Client: The target is a metal-binding protein from Legionella londiniensis: MKICLKTQALSRETVNVTADIMERMPVHVCAPCRLSCSFEVHKQDSYYLLFMDTKGTLSITCQRCAHPFEYEYHHKTELAVCDSDSTAERLMEQFDCMVIENTQINLLDILTDDLHLFLPEKHEDIQHCHTEIREYLKA

The starting antibody Fv, numbered sequentially along each chain, is: VH: QVKLQQSGAEFVKAGASVKLSCKTSGYDITSIAMHWVKQSPGQGLEWIGEIGPAFEVTNYNQKFKGKATLTVDKSSSTAYMHLNSLTSEDSAVYYCTSRYGLIESWGQGTTVTVSS VL: DIELTQSPLSLPVSLGDQASISCTSSQSLLGDFDYSELHWYLQKPGQSPKLLIYTISNRESGVPDRFSGSGSGTDFTLKISRVEAADLGIYFCSQTTITGITFGGGTKLEIK

Predicted complex (target, then binder):
């Protein structure tokens, strides 16, 4: 899903999309991974700002007990999209940065990268893990 | 039918502040940016700024940075413009406007009159 | 900053005349994705501005075909082939770019 940053910034619109992530998924996330994403693009003097608000109910295979659990994913992304490393270096204290040579991004790639960074790998509380693993850990 | 309904005329003293409102109907205020425009006596139009709909990102004409503050209240579908430290130069008609699809809508305008 | 200069500031006409209004941009709008849209508005007495022409030459819905826009680069023209009483008011050009909006100073179309 390619987004032209120039066109999107000019439109002044919030775009709402449904994305099905099928490729490069974290191994512990069950397919298909369906996400709802709202995004806007804003132009600054020498870079673009991408704002994203992403939601989904995901099935995650707990890496401790090997059983699936449902996770309510909600992540907000603010990304400065720059055309040079020097601009990105100036902005890194304010924003996460991406450097590209043109004004196009792939939204699915950004969404997928966020899954790798921000999803849990296991039940947040071991008491929710399957009984077998709790018995093992007791020993 | 898209409609933009603005608040009524304001008569205020120099140094005061005002908050103007622009209520939307006929579309989702979170889907398209809202712009604000000043019309000075003698008919000049000046773009004040815009506020992005879902993330409330603002972009101001440099002339109005520090003068105007744009906000939205999504629950009431209302955009606001706050003008501070008013002077006689701020006496004008203020419009809200947006373009949803191929239809551009303007509010009816709010007259602000600043007295010394 | 982009500036739009309109000419004339006042244009007296008789009904049925052809009218022509000029808008000159301080920077070229051609081939630059940052300077994408020049528009024309009519503001009748006591009313808000109303879009007539978008993107140089496209008539907004409901706008009569006696209105036409043209131009390129820095020079743009709005023409009215046969002026009617409903056409009287103040005409503004505007430029919507990726970073904001600029308006011309206005042209008052009025009866001689």
């Amino acid at each position: 899903m390619k987004i032209c940053l120039k066109t999107q910034a000019l439109s002044r619109e919030t775009v709402n999309v449904t994305a099905d992530i099928m490729e490069r998924m974290p191994v512990h996330v069950c397919a298909p991974c369906r996400l709802s994403c709202s995004f806007e693009v804003h132009k600054q003097d020498s870079y673009y700002l991408l704002f994203m608000d992403t939601k989904g109910t995901l099935s995650i295979t707990c890496q401790r007990c090997a059983h699936p659990f449902e996770y309510e994913y909600h992540h907000k992304t603010e990304l400065a999209v720059c055309d040079s490393d020097s601009t990105a270096e100036r902005l890194m204290e304010q924003f996460d940065c991406m450097v590209i040579e043109n004004t196009q991004i792939n939204l699915l790639d950004i969404l997928t990268d966020d899954l790798h960074l921000f999803l849990p790998e296991k039940h947040e509380d071991i008491q929710h893990c399957h009984t077998e693993i709790r018995e093992y850990l007791k020993a | 039918q898209v409609k933009l309904q603005q608040s009524g005329a304001e008569f205020v003293k120099a140094g005061a502040s005002v908050k103007l409102s622009c209520k939307t109907s006929g579309y989702d205020i979170t889907s398209i940016a809202m712009h604000w425009v000043k019309q000075s006596p003698g008919q000049g139009l000046e773009w004040i700024g815009e506020i992005g709909p879902a993330f409330e990102v603002t972009n101001y004409n440099q002339k109005f940075k520090g003068k105007a503050t744009l906000t939205v209240d999504k629950s009431s579908s209302t955009a606001y413009m706050h003008l501070n430290s008013l002077t006689s130069e701020d006496s004008a008609v203020y419009y809200c406007t947006s373009r949803y699809g191929l239809i551009e809508s303007w509010g009816q305008g709010t007259t602000v009159t600043v007295s010394s | 900053d982009i500036e739009l200069t309109q000419s004339p500031l006042s244009l007296p006409v008789s009904l049925g005349d052809q009218a022509s209004i000029s808008c000159t941009s301080s920077q070229s709008l051609l081939g630059d994705f940052d300077y994408s849209e020049l528009h024309w508005y009519l503001q009748k007495p006591g009313q808000s501005p109303k879009l007539l022409i978008y993107t140089i030459s496209n008539r907004e819905s409901g706008v009569p075909d006696r209105f036409s826009g043209s131009g390129s680069g820095t020079d743009f023209t709005l023409k009215i082939s046969r002026v009617e009483a409903a056409d009287l008011g103040i005409y503004f050009c505007s430029q919507t770019t990726i970073t904001g909006i600029t308006f011309g100073g206005g042209t008052k179309l009025e009866i001689k």

Where does it sit?

Consultant: Across a helix, a loop and several strands. Target loop residue Arg12 forms a salt bridge with heavy-chain Glu50 and hydrogen bonds with the backbones of heavy-chain Ala33 and light-chain Thr97. Heavy-chain Phe55 lies on the strands, while light-chain Ile98 reaches target Lys6, Ala9, Lys43 and Tyr48. Every structure and binding effect here is computed, not measured.

Client: What about heavy-chain histidine 35 to lysine, with light-chain phenylalanine 33 to histidine, serine 36 to aspartate and threonine 97 to asparagine?

Consultant: Predicted affinity falls. Light-chain Asn97 keeps the backbone bond to target Arg12, but His33 loses the contact with target Lys6. Heavy-chain Ile32 and Ala33 stop packing against Arg12, perhaps because Lys35 brings a like charge nearby.

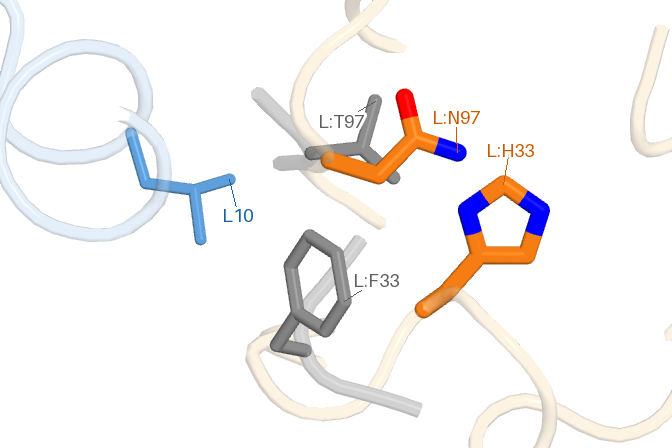
Light-chain phenylalanine 33 to histidine and threonine 97 to asparagine near target Leu10, with the old binder overlaid on the new pose (old side chains gray, new orange, target blue). Throughout, dashed lines are the polar contacts of just the one model drawn; the text counts only contacts that most of the models share.

Client: And heavy-chain isoleucine 32 to serine, with light-chain threonine 96 to leucine, threonine 97 to serine and isoleucine 98 to glycine?

Consultant: Computed binding goes down sharply, and no reliable pose emerges. Heavy-chain Ile32 normally rests against target Arg12 and Glu13, so shrinking both isoleucines plausibly strips packing from two patches at once.

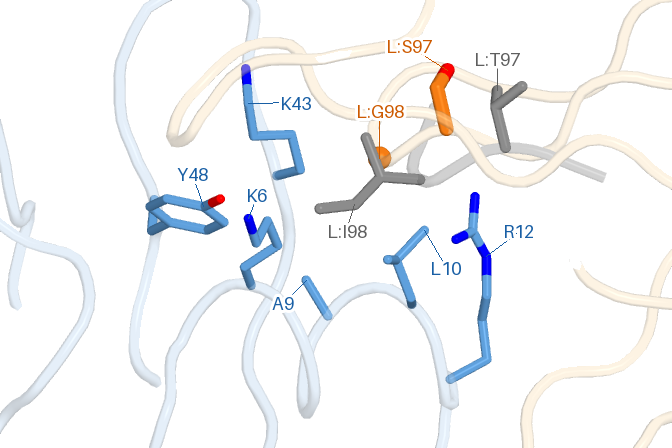
Light-chain isoleucine 98 to glycine and threonine 97 to serine, with target Lys6, Arg12, Lys43 and Tyr48.

Client: What of heavy-chain proline 53 to valine, plus light-chain phenylalanine 33 to isoleucine, glutamate 37 to glycine and threonine 97 to isoleucine?

Consultant: That mutant is a large predicted loss, with its placement uncertain. The original residues touch target Glu40, Lys6, Leu10 (faintly) and Arg12, respectively. Removing a proline and adding a glycine could loosen the loops, but no single cause stands out.

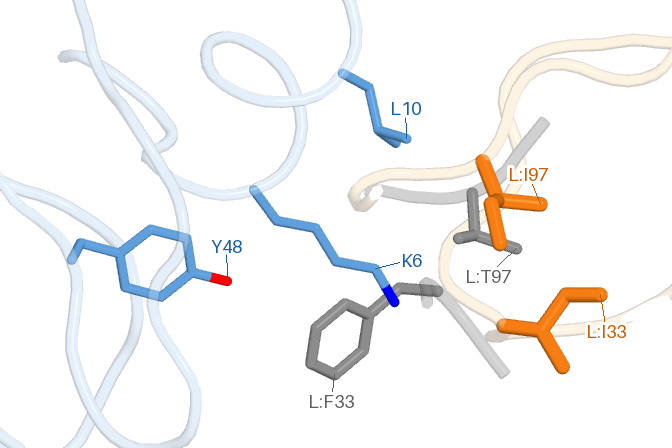
Light-chain threonine 97 to isoleucine and phenylalanine 33 to isoleucine, with target Lys6, Leu10 and Tyr48.

Client: How does heavy-chain alanine 54 to tyrosine fare?

Consultant: It is predicted to be advantageous and becomes the incumbent. The alanine touches target Thr14 and bonds through its backbone to Thr14 and Glu40. Tyrosine gives up those bonds but packs against target Thr14, Ser38 and Asp53, hydrogen-bonding to Asp53. A ring with a polar tip seems well matched to this polar surface.

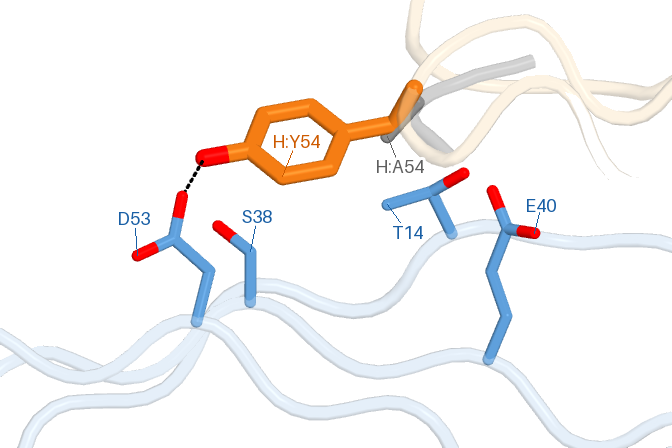
Heavy-chain alanine 54 to tyrosine, with target Thr14, Ser38, Glu40 and Asp53.

Client: What about serine 31 to aspartate and glutamate 50 to aspartate, both heavy-chain?

Consultant: Together they are predicted to diminish binding. Asp50 still pairs with target Arg12, but heavy-chain positions 30 and 31 lose their backbone bonds to target Thr14, and Ile32 loses its packing. The shorter acid may shift the fit, or Asp31 may be repelled by target Glu13.

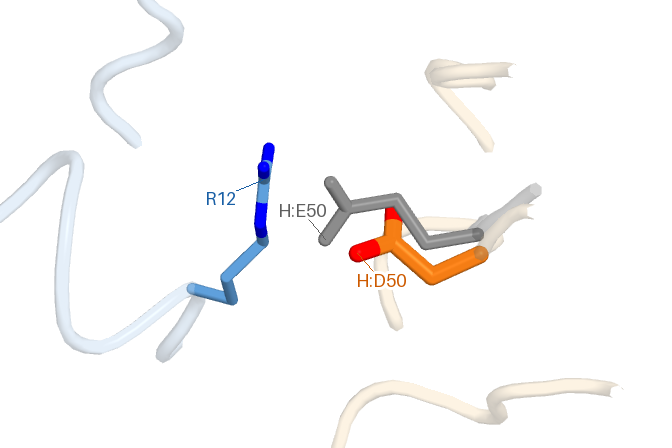
Heavy-chain glutamate 50 to aspartate, with target Arg12.

Client: And heavy-chain tyrosine 54 to tryptophan, with light-chain glycine 100 to aspartate?

Consultant: Predicted affinity falls steeply, leaving no dependable pose. Tryptophan is bulkier and lacks tyrosine's hydroxyl for bonding to target Asp53. Light-chain Gly100 grazes target Arg12, where a side chain might not fit. Either could be responsible.

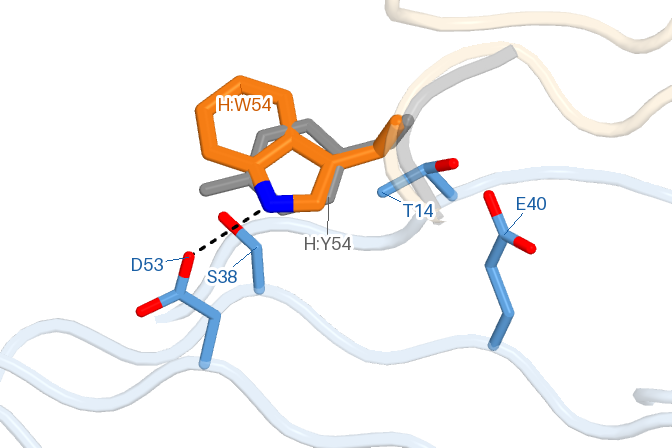
Heavy-chain tyrosine 54 to tryptophan, with target Thr14, Ser38, Glu40 and Asp53.

Client: Consider heavy-chain serine 31 to aspartate and phenylalanine 55 to methionine, with light-chain phenylalanine 33 to tyrosine and glycine 100 to histidine.

Consultant: The combination is predicted to be very damaging, and the model cannot place it with confidence. Flexible methionine may poorly replace the heavy-chain ring spread over target Phe39, Phe51 and Met52. However, heavy-chain Asp31 and a larger light-chain residue 100 also appear in earlier losses.

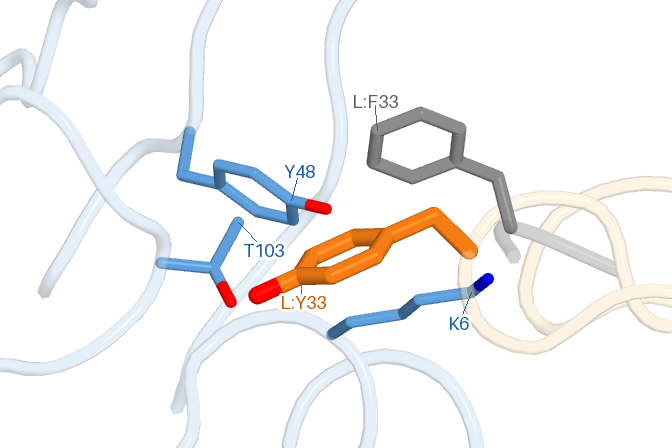
Light-chain phenylalanine 33 to tyrosine, overlaid on the earlier design's pose, with target Lys6, Tyr48 and Thr103.

Client: What happens with heavy-chain proline 53 to valine and valine 57 to arginine?

Consultant: Computed binding goes down. Val53 loses the proline's faint touch on target Glu40, and Arg57 keeps target Phe51 but loses His42. Heavy-chain Thr30 and Ile32 also let go of the target loop, suggesting a shifted fit.

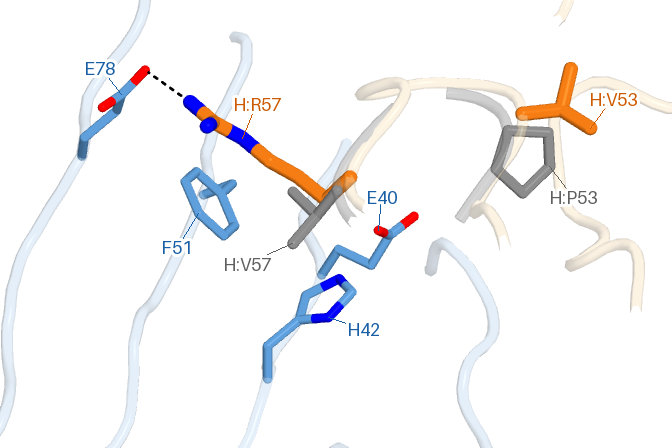
Heavy-chain valine 57 to arginine and proline 53 to valine, with target Glu40, His42 and Phe51.

Client: And heavy-chain glycine 52 to arginine, with light-chain glutamate 37 to tyrosine?

Consultant: This is a predicted gain, and both substitutions join the incumbent. Where glycine only brushes target Glu40, arginine forms a salt bridge with it, packs against target Arg12 and His42, and bonds to the backbone of Glu13 and Val41. Light-chain Tyr37 adds packing on target Leu10. Both seem to fill unused space, though their shares cannot be separated.

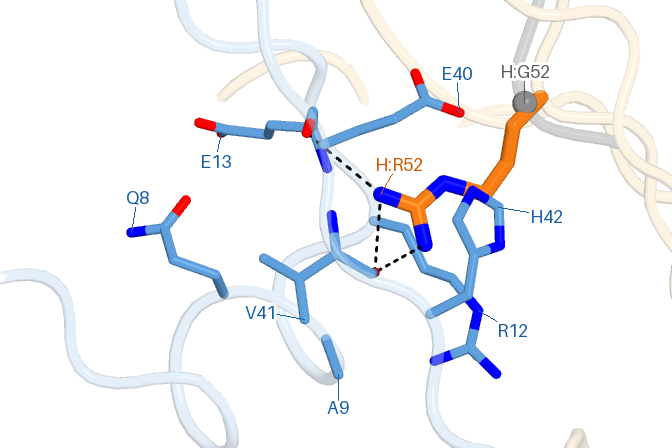
Heavy-chain glycine 52 to arginine, with target Arg12, Glu13, Glu40, Val41 and His42.

Client: What about light-chain glycine 31 to aspartate, phenylalanine 33 to aspartate, threonine 97 to serine and isoleucine 98 to glutamate?

Consultant: Predicted affinity rises, so all four carry forward. Position 31 goes from no steady contact to a salt bridge with target Lys6. Glu98 keeps the isoleucine's packing on target Lys6, Leu10 and Lys43, loses a backbone bond to Arg12, and adds Ala9 and a hydrogen bond to Tyr48. Light-chain Ser97 retains its Arg12 bond, while Asp33 has no lasting contact. Added negative charge probably suits the two lysines.

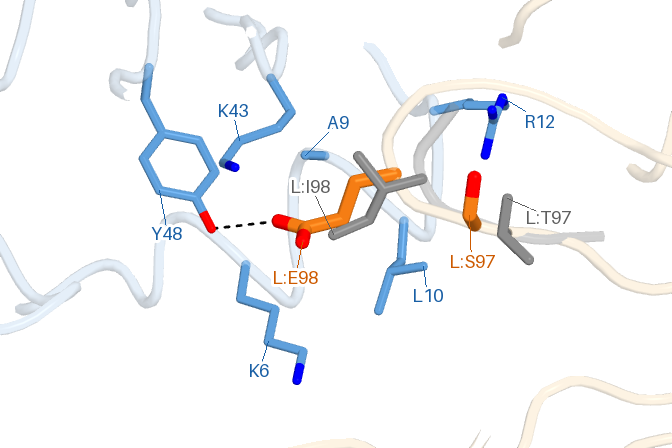
Light-chain isoleucine 98 to glutamate and threonine 97 to serine, with target Lys6, Arg12, Lys43 and Tyr48.

Client: How about heavy-chain phenylalanine 55 to histidine alone?

Consultant: It brings a severe predicted loss and no trustworthy pose. The phenylalanine covers target Phe39, Glu40, Phe51, Met52 and Asp53, and a smaller, more polar ring presumably serves this partly hydrophobic patch badly.

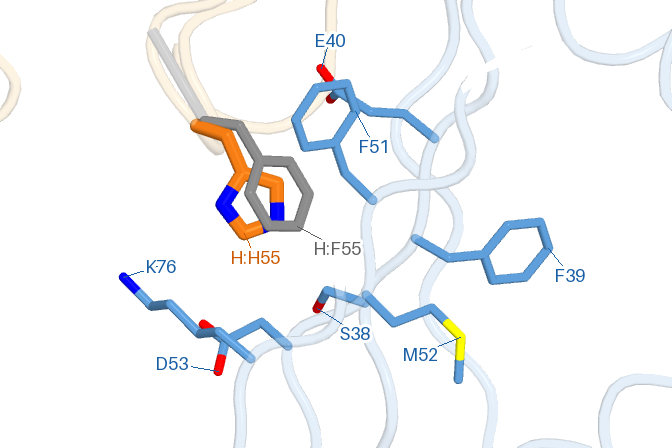
Heavy-chain phenylalanine 55 to histidine, overlaid on the earlier design's pose, with target Phe39, Glu40, Phe51 and Met52.

Client: And heavy-chain isoleucine 32 to leucine with tyrosine 54 to leucine?

Consultant: Computed binding goes far down. Leu32 loses target Arg12 and Glu13, and Leu54 keeps only Thr14, with no way to bond its side chain to Asp53. Heavy-chain Ser31 and Ala33 lose their backbone bonds too. Hydrophobicity alone apparently cannot replace shape and hydrogen bonding.

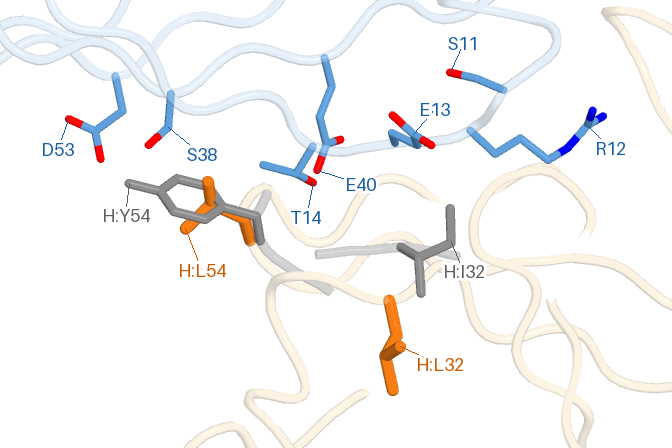
Heavy-chain tyrosine 54 to leucine and isoleucine 32 to leucine, with target Arg12, Glu13, Thr14 and Asp53.

Client: What does heavy-chain tyrosine 54 to lysine do?

Consultant: It is predicted to be damaging. Lysine keeps target Thr14 and forms a salt bridge with Asp53, but loses Ser38. The charge pair seems not to repay the loss of the ring's broad packing.

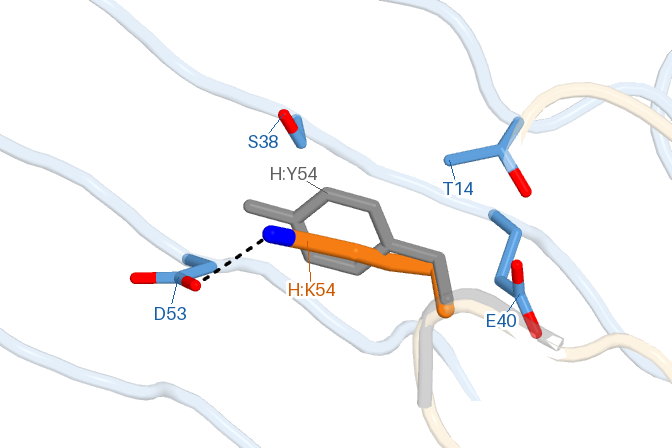
Heavy-chain tyrosine 54 to lysine, with target Thr14, Ser38 and Asp53.

Client: And heavy-chain phenylalanine 55 to tyrosine, with light-chain aspartate 31 to glutamine?

Consultant: Predicted affinity falls a long way. Tyr55 bonds to the backbone of target Asp53 but stops packing on it, Phe39 and Met52, as though the hydroxyl displaces the ring. Gln31 trades the salt bridge with target Lys6 for a contact with Leu10. Both changes may contribute.

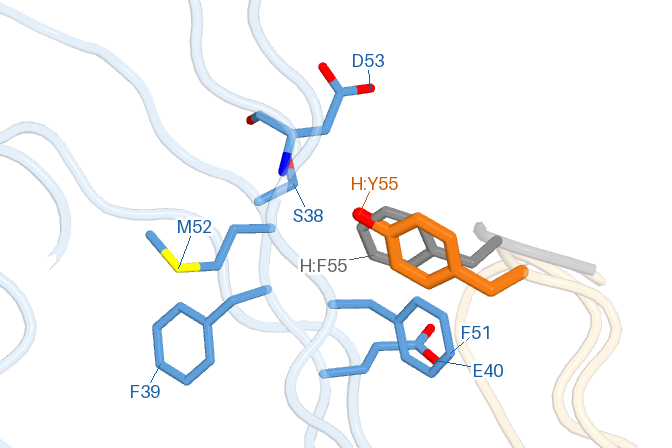
Heavy-chain phenylalanine 55 to tyrosine, with target Phe39, Phe51, Met52 and Asp53.

Client: What about heavy-chain glutamate 50 to serine?

Consultant: That is predicted to diminish binding greatly, with no convincing pose left. A short, neutral serine cannot form glutamate's salt bridge with target Arg12, which suggests that pair is an anchor.

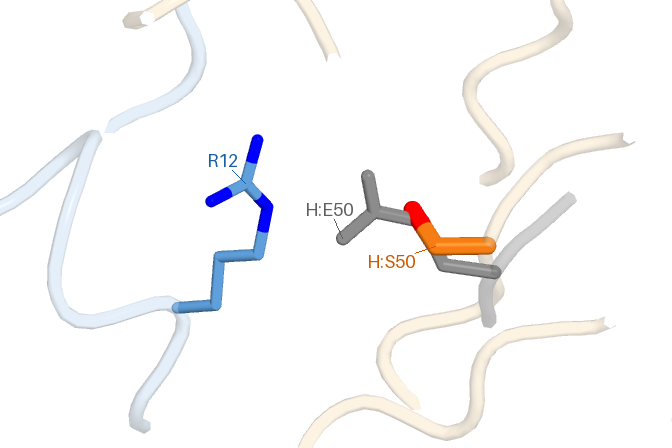
Heavy-chain glutamate 50 to serine, with target Arg12.

Client: Which design comes out best overall?

Consultant: The one with heavy-chain Arg52 and Tyr54 and light-chain Asp31, Asp33, Tyr37, Ser97 and Glu98. Its predicted binding is far above the start's, and its interface is modelled with confidence: VH: QVKLQQSGAEFVKAGASVKLSCKTSGYDITSIAMHWVKQSPGQGLEWIGEIRPYFEVTNYNQKFKGKATLTVDKSSSTAYMHLNSLTSEDSAVYYCTSRYGLIESWGQGTTVTVSS VL: DIELTQSPLSLPVSLGDQASISCTSSQSLLDDDDYSYLHWYLQKPGQSPKLLIYTISNRESGVPDRFSGSGSGTDFTLKISRVEAADLGIYFCSQTSETGITFGGGTKLEIK

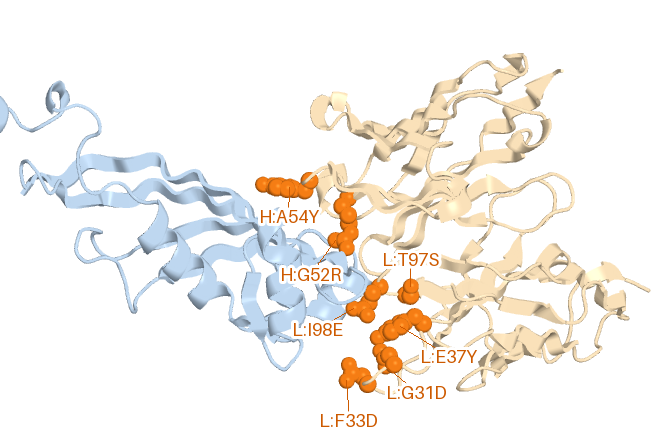
The final complex, with the target pale blue, the binder pale orange and side chains that differ from the start as orange spheres.

Client: So what does this target want from a binder?

Consultant: The predictions favor an acid at heavy-chain 50 for target Arg12, with heavy-chain residues 30 to 33 holding the surrounding loop. Against the strands, they favor heavy-chain phenylalanine at 55, tyrosine at 54 and arginine at 52, facing target Phe51, Asp53 and Glu40 respectively. On the light chain, they favor acids at 31 and 98 near the target's lysines and tyrosine at 37 against Leu10, although these and heavy-chain Arg52 are seen only in combinations.

The clearest things to avoid are heavy-chain Ser50, Lys54 and His55. More tentatively, since the evidence comes from grouped substitutions, the predictions favor keeping heavy-chain Ser31, Ile32, Pro53 and Val57, and light-chain Gly100.